A largely helical surface rich in methionine, aromatic and branched side chains poses a problem of fit: a binder must cover greasy patches while accommodating the hydroxyls and carboxylates among them. The site here belonged to a DUF2059 domain-containing protein from Rhodobacterales, and the design was a 91-residue minibinder. All structures and binding outcomes were computed, and none rests on a measured affinity.

Target sequence: MLRSVLYLGLLTAAPAFAQSAAQEARFADAMRAMEAQTFTFYTTVDPRFEQLLTPVADNPAYRESQRCVLARIEDEGGSEMLEEYIAAMEVQGDTEITSLIDLAANLPDVMISDLIFAASTECGPMSFTTDQMATSEFTELMADPAIMQGLMGE

Starting binder: SRKLSKSERKKFIKIFKKIAKSLKDELKKEKDKEEKEYLKWMIEILEKAIEKLEKMEDDDDDDDDDDEVGFFAAFGLIFVLFMFFFGFPSN

Predicted starting complex, target first:
């Protein structure tokens, strides 16, 4: 029986990360663009959203949870799936949001796969920005039929 | 107003079920009482949206149900956006 973990480590040494720093930078840029698209869309529907939405794309803890998700996708889904996921997010970040129905209806399968949900749950809370979504003002806006019609693209 | 196709309804049901499962897993980990109540509220809304969408798929009845399904679908889609793209707490 092999007696040394060091011996096995020397024979099977692999990079510390499955994904590259370039892939992480691309994804971070895509998430920042997606955040901007979302905040612009909500604020266009109603300017009161401007004060209620807090950016998180550059938060270090958020960035670390994303690195964990990307590593999980590479590890369990492979390099091709990871590239497909990052590229899909880049497309979403470059696409103007005009309707939440159309956004959701056109999400590619890679973005809504079971692996993505599992990775998000494991790597950090699949959490909302609960402080802003739990406020009575945010909740009242979301309950307004005119606001909902605007978010649906109507 | 925009009506959902059968394929879109099936896709939304799938998405909402996955989100509801993830929120239930998050609920188990959450210790803050206010956060737990908010998670429960979101789960209830998603489960109602799923129920309404599944009813539409089964019987093709429309009219009065269309307005409520549109509301629940919109609410669930808002959670998709925040959950996947901005869901990490800023605190």
């Amino acid at each position: 029986m092999l007696r040394s973990v060091l011996y096995l480590g020397l024979l099977t040494a692999a990079p510390a990360f499955a994904q590259s720093a370039a892939q992480e930078a691309r994804f971070a840029d895509a998430m920042r663009a997606m955040e901007a698209q979302t905040f612009t869309f909500y604020t266009t529907v109603d300017p009161r959203f401007e004060q209620l939405l807090t950016p998180v794309a550059d938060n270090p803890a958020y960035r670390e949870s994303q690195r964990c998700v990307l590593a999980r996708i590479e590890d369990e889904g492979g390099s091709e799936m990871l590239e497909e996921y990052i590229a899909a997010m880049e497309v979403q970040g470059d696409t103007e949001i005009t309707s939440l129905i159309d956004l959701a209806a056109n999400l590619p399968d890679v973005m809504i796969s079971d692996l993505i949900f599992a990775a998000s749950t494991e790597c950090g809370p699949m959490s909302f920005t609960t402080d802003q979504m739990a406020t009575s003002e945010f909740t009242e806006l979301m309950a307004d039929p005119a606001i909902m019609q605007g978010l649906m693209g109507e | 107003s925009r009506k959902l196709s059968k394929s879109e309804r099936k896709k939304f049901i799938k998405i909402f079920k996955k989100i509801a499962k993830s929120l239930k897993d998050e609920l188990k980990k959450e210790k803050d009482k206010e956060e737990k109540e908010y998670l429960k509220w979101m789960i209830e809304i998603l489960e109602k949206a799923i129920e309404k969408l599944e009813k539409m798929e089964d019987d093709d009845d429309d009219d009065d149900d269309d307005d409520e399904v549109g509301f629940f679908a919109a609410f669930g889609l808002i959670f998709v956006l925040f959950m996947f793209f901005f869901g990490f707490p800023s605190n």

Each variant was built on the running best, initially the starting binder, and compared with it. Replaced residues belonged to the binder, and the residues they contacted to the target.

The first variant combined Ser1→Thr, Lys11→Met and Glu35→Lys. Ser1 had grazed target Glu154, Lys11 had touched Ala105 and Ile112 and hydrogen-bonded to the Ala105 and Leu107 backbone, and Glu35 had sat near the like-charged Asp131. Predicted affinity was lower. In a shifted pose, Thr1 met Glu154, Lys35 paired with Asp131, and Met11 kept only Ala105. Losing lysine's backbone hydrogen bonds may have outweighed the new salt bridge.

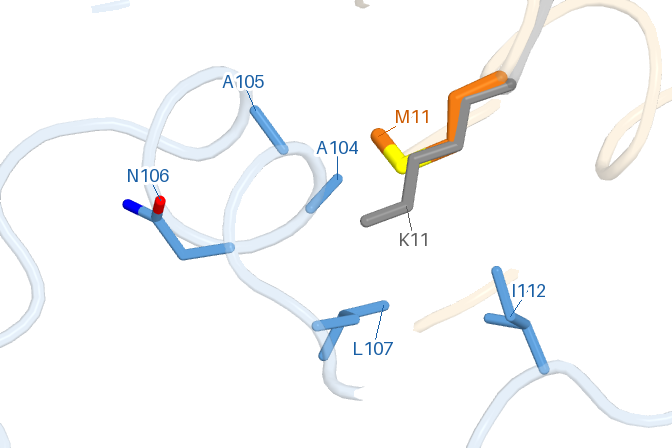
Lys11→Met near target Ala105, Leu107 and Ile112, with the old side chain gray, the new one orange and target residues blue. Each close-up shows one of several predicted models, with close polar atoms joined by dashes; the discussion ignores those that don't recur across predictions.

Arg2→Gln came with Ala74→Leu. Arg2 had contacted target Ile101, Asp102 and Glu154, and Ala74 had touched Met152. Computed binding went down. The pose moved and Leu74 added Met148, but Gln2 retained only a backbone hydrogen bond to Glu154. Forfeiting the salt bridge to Asp102 was a plausible cost.

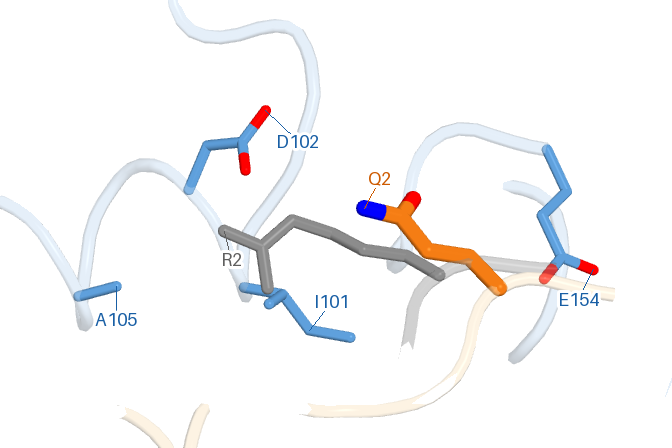
Arg2→Gln beside target Ile101, Asp102 and Glu154.

Arg2→Lys, Glu26→Val and Phe84→Tyr altered the same arginine, a glutamate skimming target Pro125 and Met126, and a ring resting on Met126. By the model, this variant was less likely to bind. The binder shifted, Val26 brushed Thr121, Tyr84 met Phe117, and Lys2 found no stable partner. Positive charge alone apparently could not reproduce arginine's contacts, although any of the replacements could have caused the decline.

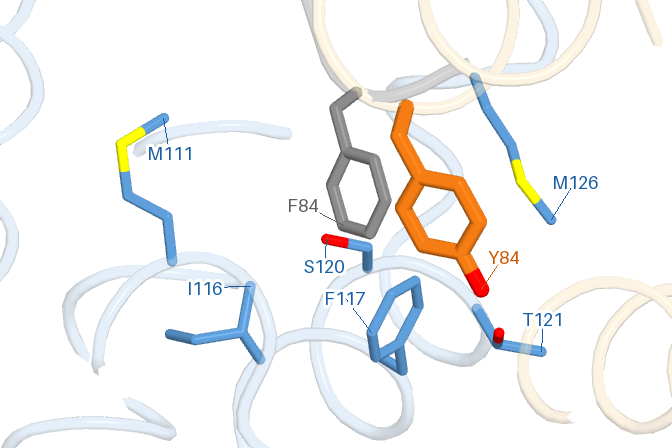
Phe84→Tyr among target Phe117, Thr121 and Met126.

Phe84→Trp was paired with Pro89→Lys, replacing the ring on target Met126 and a proline glancing off Phe128. The pair was predicted to be tolerated, and the running best stood. Trp84 lay against Met111, Ile116 and Phe117, while Lys89 remained peripheral. This hydrophobic patch seemed to have room for a larger ring.

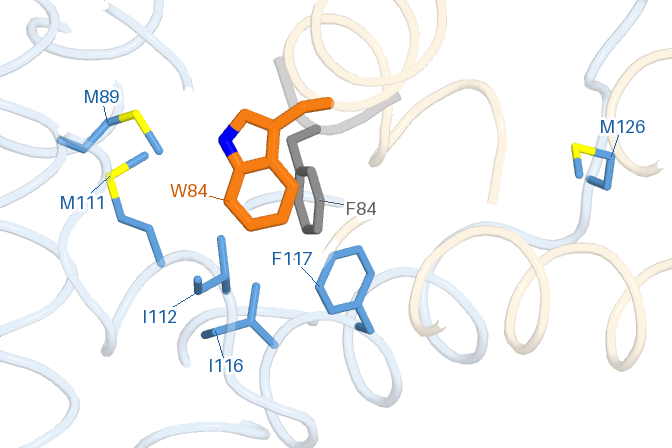
Phe84→Trp with target Met111, Ile116, Phe117 and Met126.

Phe86→Leu changed a loop residue that had leaned on target Met34. Predicted affinity was essentially unchanged, and the replacement was not kept. Leu86 settled against Thr38 and Phe39, suggesting that aliphatic packing could substitute for aromatic packing here.

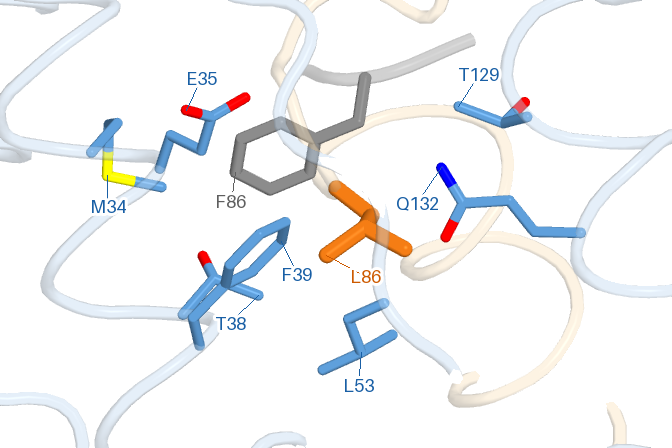
Phe86→Leu near target Met34, Thr38 and Phe39.

Glu35→Lys was tried again, now with Ala73→Met. Glu35 had faced target Asp131, and Ala73 had lacked a steady contact. The variant was superior by the score and became the running best. Lys35 only skimmed Ser127, Thr130 and Asp131, and Met73 grazed Met152, but the shifted pose brought binder Phe82 onto Thr129 and binder Phe84 onto Leu107. Relief of charge repulsion may have helped, though Lys35 had also appeared in an inferior variant.

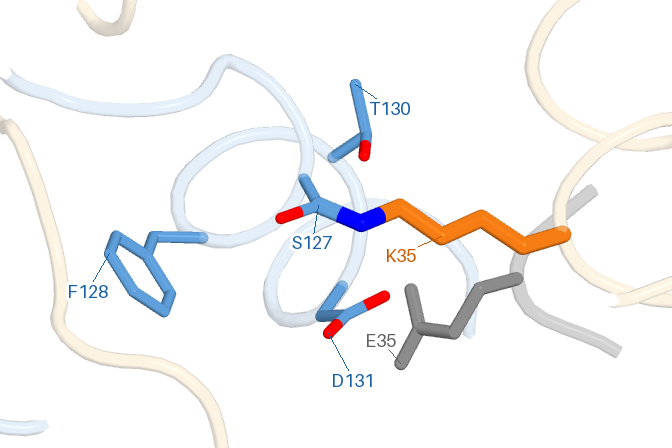
Glu35→Lys beside target Ser127, Thr130 and Asp131.

Next came Ser1→Met with Phe12→Tyr. Ser1 had lightly touched target Glu154, and Phe12 had covered Ile101, Ala104 and Ala105. The combination was predicted to be damaging. Met1 reached Ile101 and the Glu154 backbone, while Tyr12 traded packing on Ile101 for a hydrogen bond to its backbone. The hydroxyl perhaps suited this nonpolar patch poorly, but its effect was not isolated.

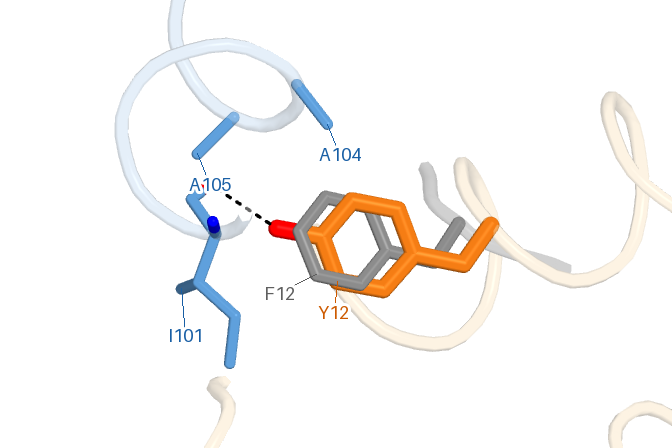
Phe12→Tyr against target Ile101, Ala104 and Ala105.

Leu81→His changed a third-helix residue nestled among target Thr38, Tyr42, Leu100 and Leu103. Computed binding went up, and the histidine was carried forward. His81 preserved that packing and added hydrogen bonds to Thr38 and Tyr42. A compact polar ring probably satisfied the pocket's hydroxyls while still filling the space beside its leucines.

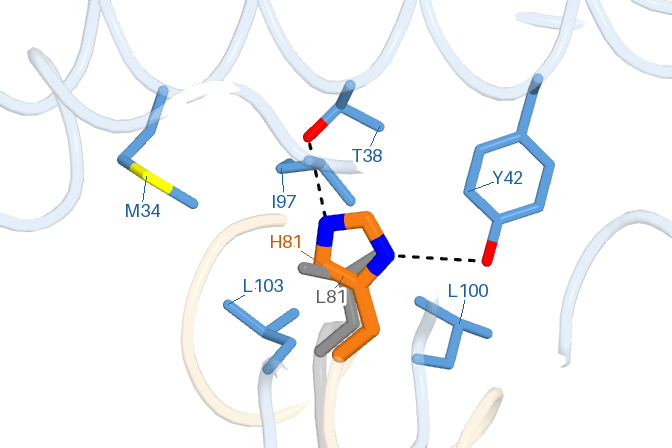
Leu81→His among target Thr38, Tyr42, Leu100 and Leu103.

In the first helix, Ile15→Ser accompanied Lys18→Trp. Ile15 had rested on target Ile112; Lys18 had bonded to the Ile112 backbone, paired with Asp114 and touched Phe117. The variant was inferior by the score. Ser15 scarcely reached Ile112, while Trp18 spread over Phe117, Ser120 and Met126 and hydrogen-bonded to Thr121. The added aromatic surface apparently did not repay the lost salt bridge and isoleucine packing.

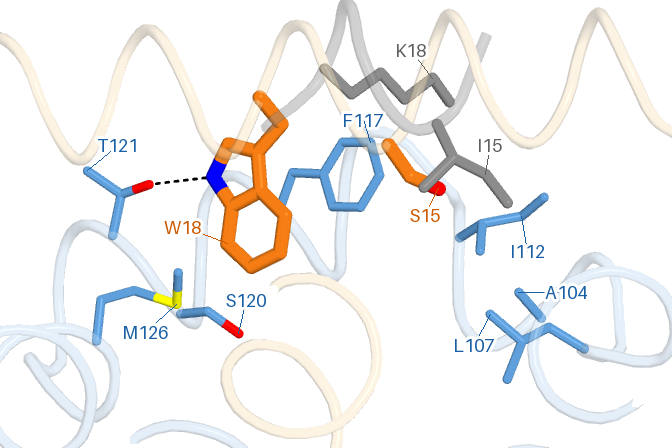
Lys18→Trp and Ile15→Ser near target Ile112, Phe117, Thr121 and Met126.

Ile15→Trp, Phe82→Ser and Phe88→Trp were made together. Ile15 had contacted target Ile112, Phe82 had sat among Tyr42, Leu53, Met133 and Phe138, and Phe88 had touched Thr129. Predicted affinity was far lower. Trp15 added Ala104 and Leu107, Trp88 had no lasting contact, and Ser82 touched only Thr129. Emptying the hydrophobic pocket around position 82 was the likeliest cause, though not separately tested.

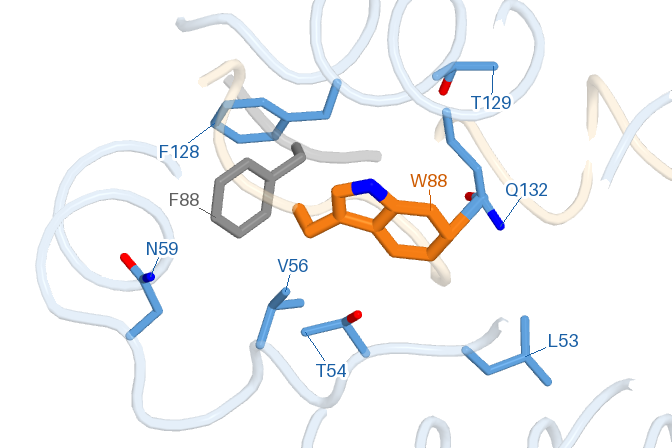
Phe88→Trp near target Val56, Phe128 and Thr129.

His81→Leu, combined with Gly87→Gln, replaced the histidine bonded to target Thr38 and Tyr42 and a glycine skirting Tyr62, Ser127 and Thr129. The model judged this variant less likely to bind. Gln87 met Tyr62, Pro125 and Phe128, but Leu81 lost the hydrogen bonds and contact with Leu100 and Leu103, consistent with the earlier preference for histidine.

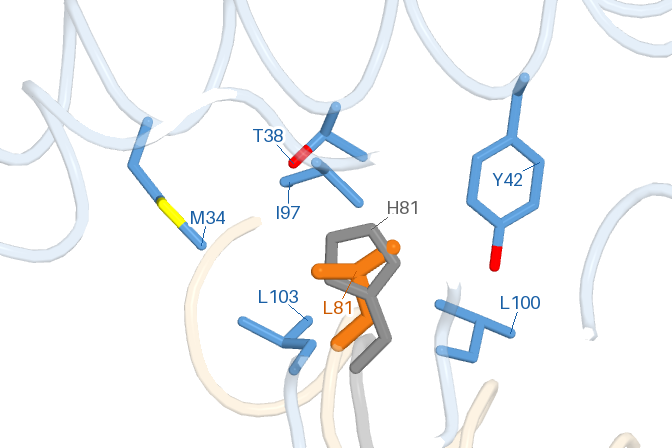
His81→Leu with target Thr38, Tyr42, Leu100 and Leu103.

Another variant carried Ser7→Lys, Phe72→Glu and Phe88→Gly. Neither Ser7 nor Phe72 had steadily touched the target, whereas Phe88 had lain against Thr129. The set was predicted to be advantageous and became the running best. Lys7 and Glu72 stayed off the interface, Gly88 brushed Thr54, Val56, Phe128 and Gln132, and binder Trp41 and Met42 gained packing around Thr139 and Met133, respectively. The replaced residues' own contacts did not explain the gain.

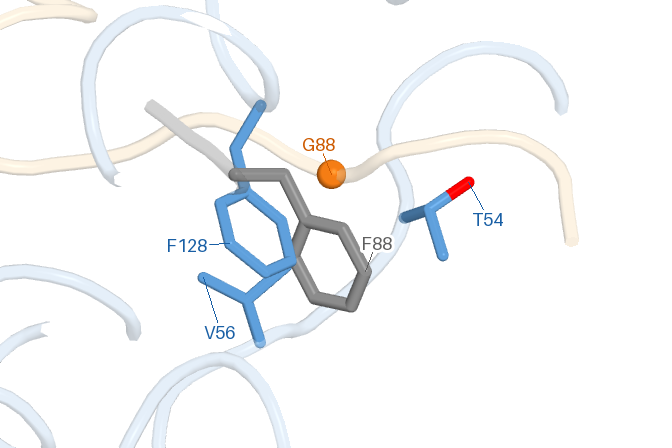
Phe88→Gly near target Thr54, Val56 and Phe128, with the old binder laid onto the new pose.

Leu77→Lys replaced a side chain lying against target Ile101 and Met152. Computed binding went down sharply. The binder adopted a different pose, with Lys77 touching Met142 and bonding to its backbone. The original nonpolar site probably could not accommodate a charge.

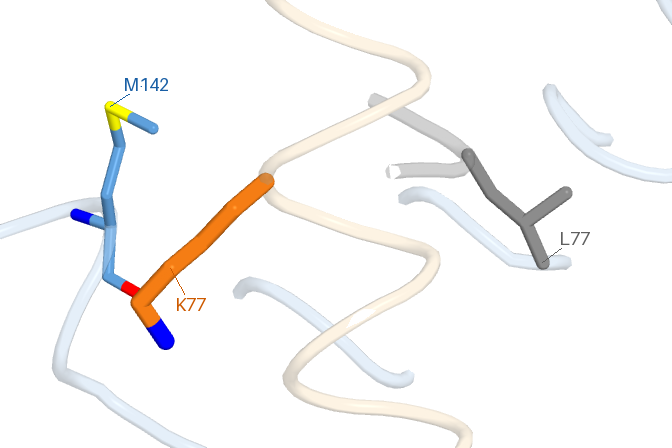
Leu77→Lys with target Met142, the old binder laid onto the new pose.

Gly87→Leu added bulk where glycine had skimmed target Thr54, Val56, Tyr62 and Phe128. Computed binding held about level, leaving the running best in place. Leu87 contacted target Glu35, Thr38 and Leu53, but binder Phe84 lost Ile112 and Phe117, and binder Phe85 lost Leu107. Gains and losses may have cancelled.

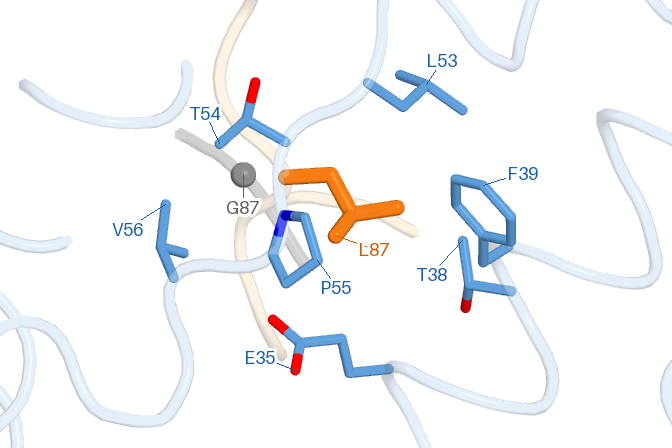
Gly87→Leu beside target Glu35, Thr38 and Leu53.

His81→Tyr enlarged the ring that had hydrogen-bonded to target Thr38 and Tyr42. It was predicted to be severely damaging. Tyr81 extended its packing to Met34 and Ile97 and still bonded to Thr38, but no longer to Tyr42. Since leucine also lacked that bond at a smaller cost, the longer ring probably strained the fit as well.

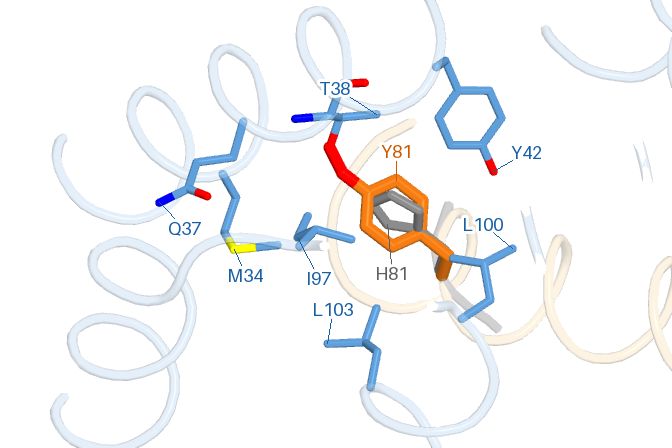
His81→Tyr among target Met34, Thr38, Tyr42 and Ile97.

The best design overall carried Ser7→Lys, Glu35→Lys, Phe72→Glu, Ala73→Met, Leu81→His and Phe88→Gly. It was far superior to the start by the score, and its interface was predicted with confidence.

Final binder: SRKLSKKERKKFIKIFKKIAKSLKDELKKEKDKEKKEYLKWMIEILEKAIEKLEKMEDDDDDDDDDDEVGFEMAFGLIFVHFMFFFGGPSN

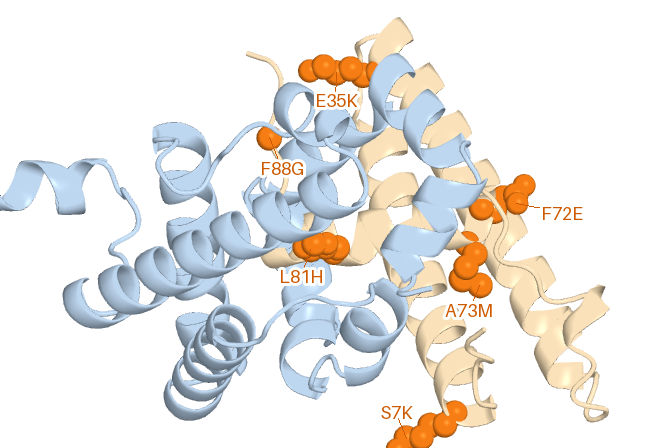
The final complex, with the target pale blue, the binder pale orange and side chains differing from the start as orange spheres.

The predictions favored an interface carried by the binder's hydrophobic third helix, with a compact polar ring, His81, bonding to target Thr38 and Tyr42. Around it, binder Leu77 covered target Ile101 and Met152, Ile78 and Phe82 met Met133 and Phe138, and Phe79 and residues 83 to 86 extended the nonpolar surface. Tryptophan at 84 and leucine at 86 or 87 were tolerated without predicted benefit.

Evidence from combined replacements, and so less certain, favored keeping binder Phe12 and Ile15 for nonpolar packing, Arg2 and Lys18 opposite target Asp102 and Asp114, and Lys11 for backbone hydrogen bonds. It also leaned toward lysine at 35 and glycine at 88. The clearest things to avoid were lysine at 77 and tyrosine at 81, and probably a small polar residue at 82.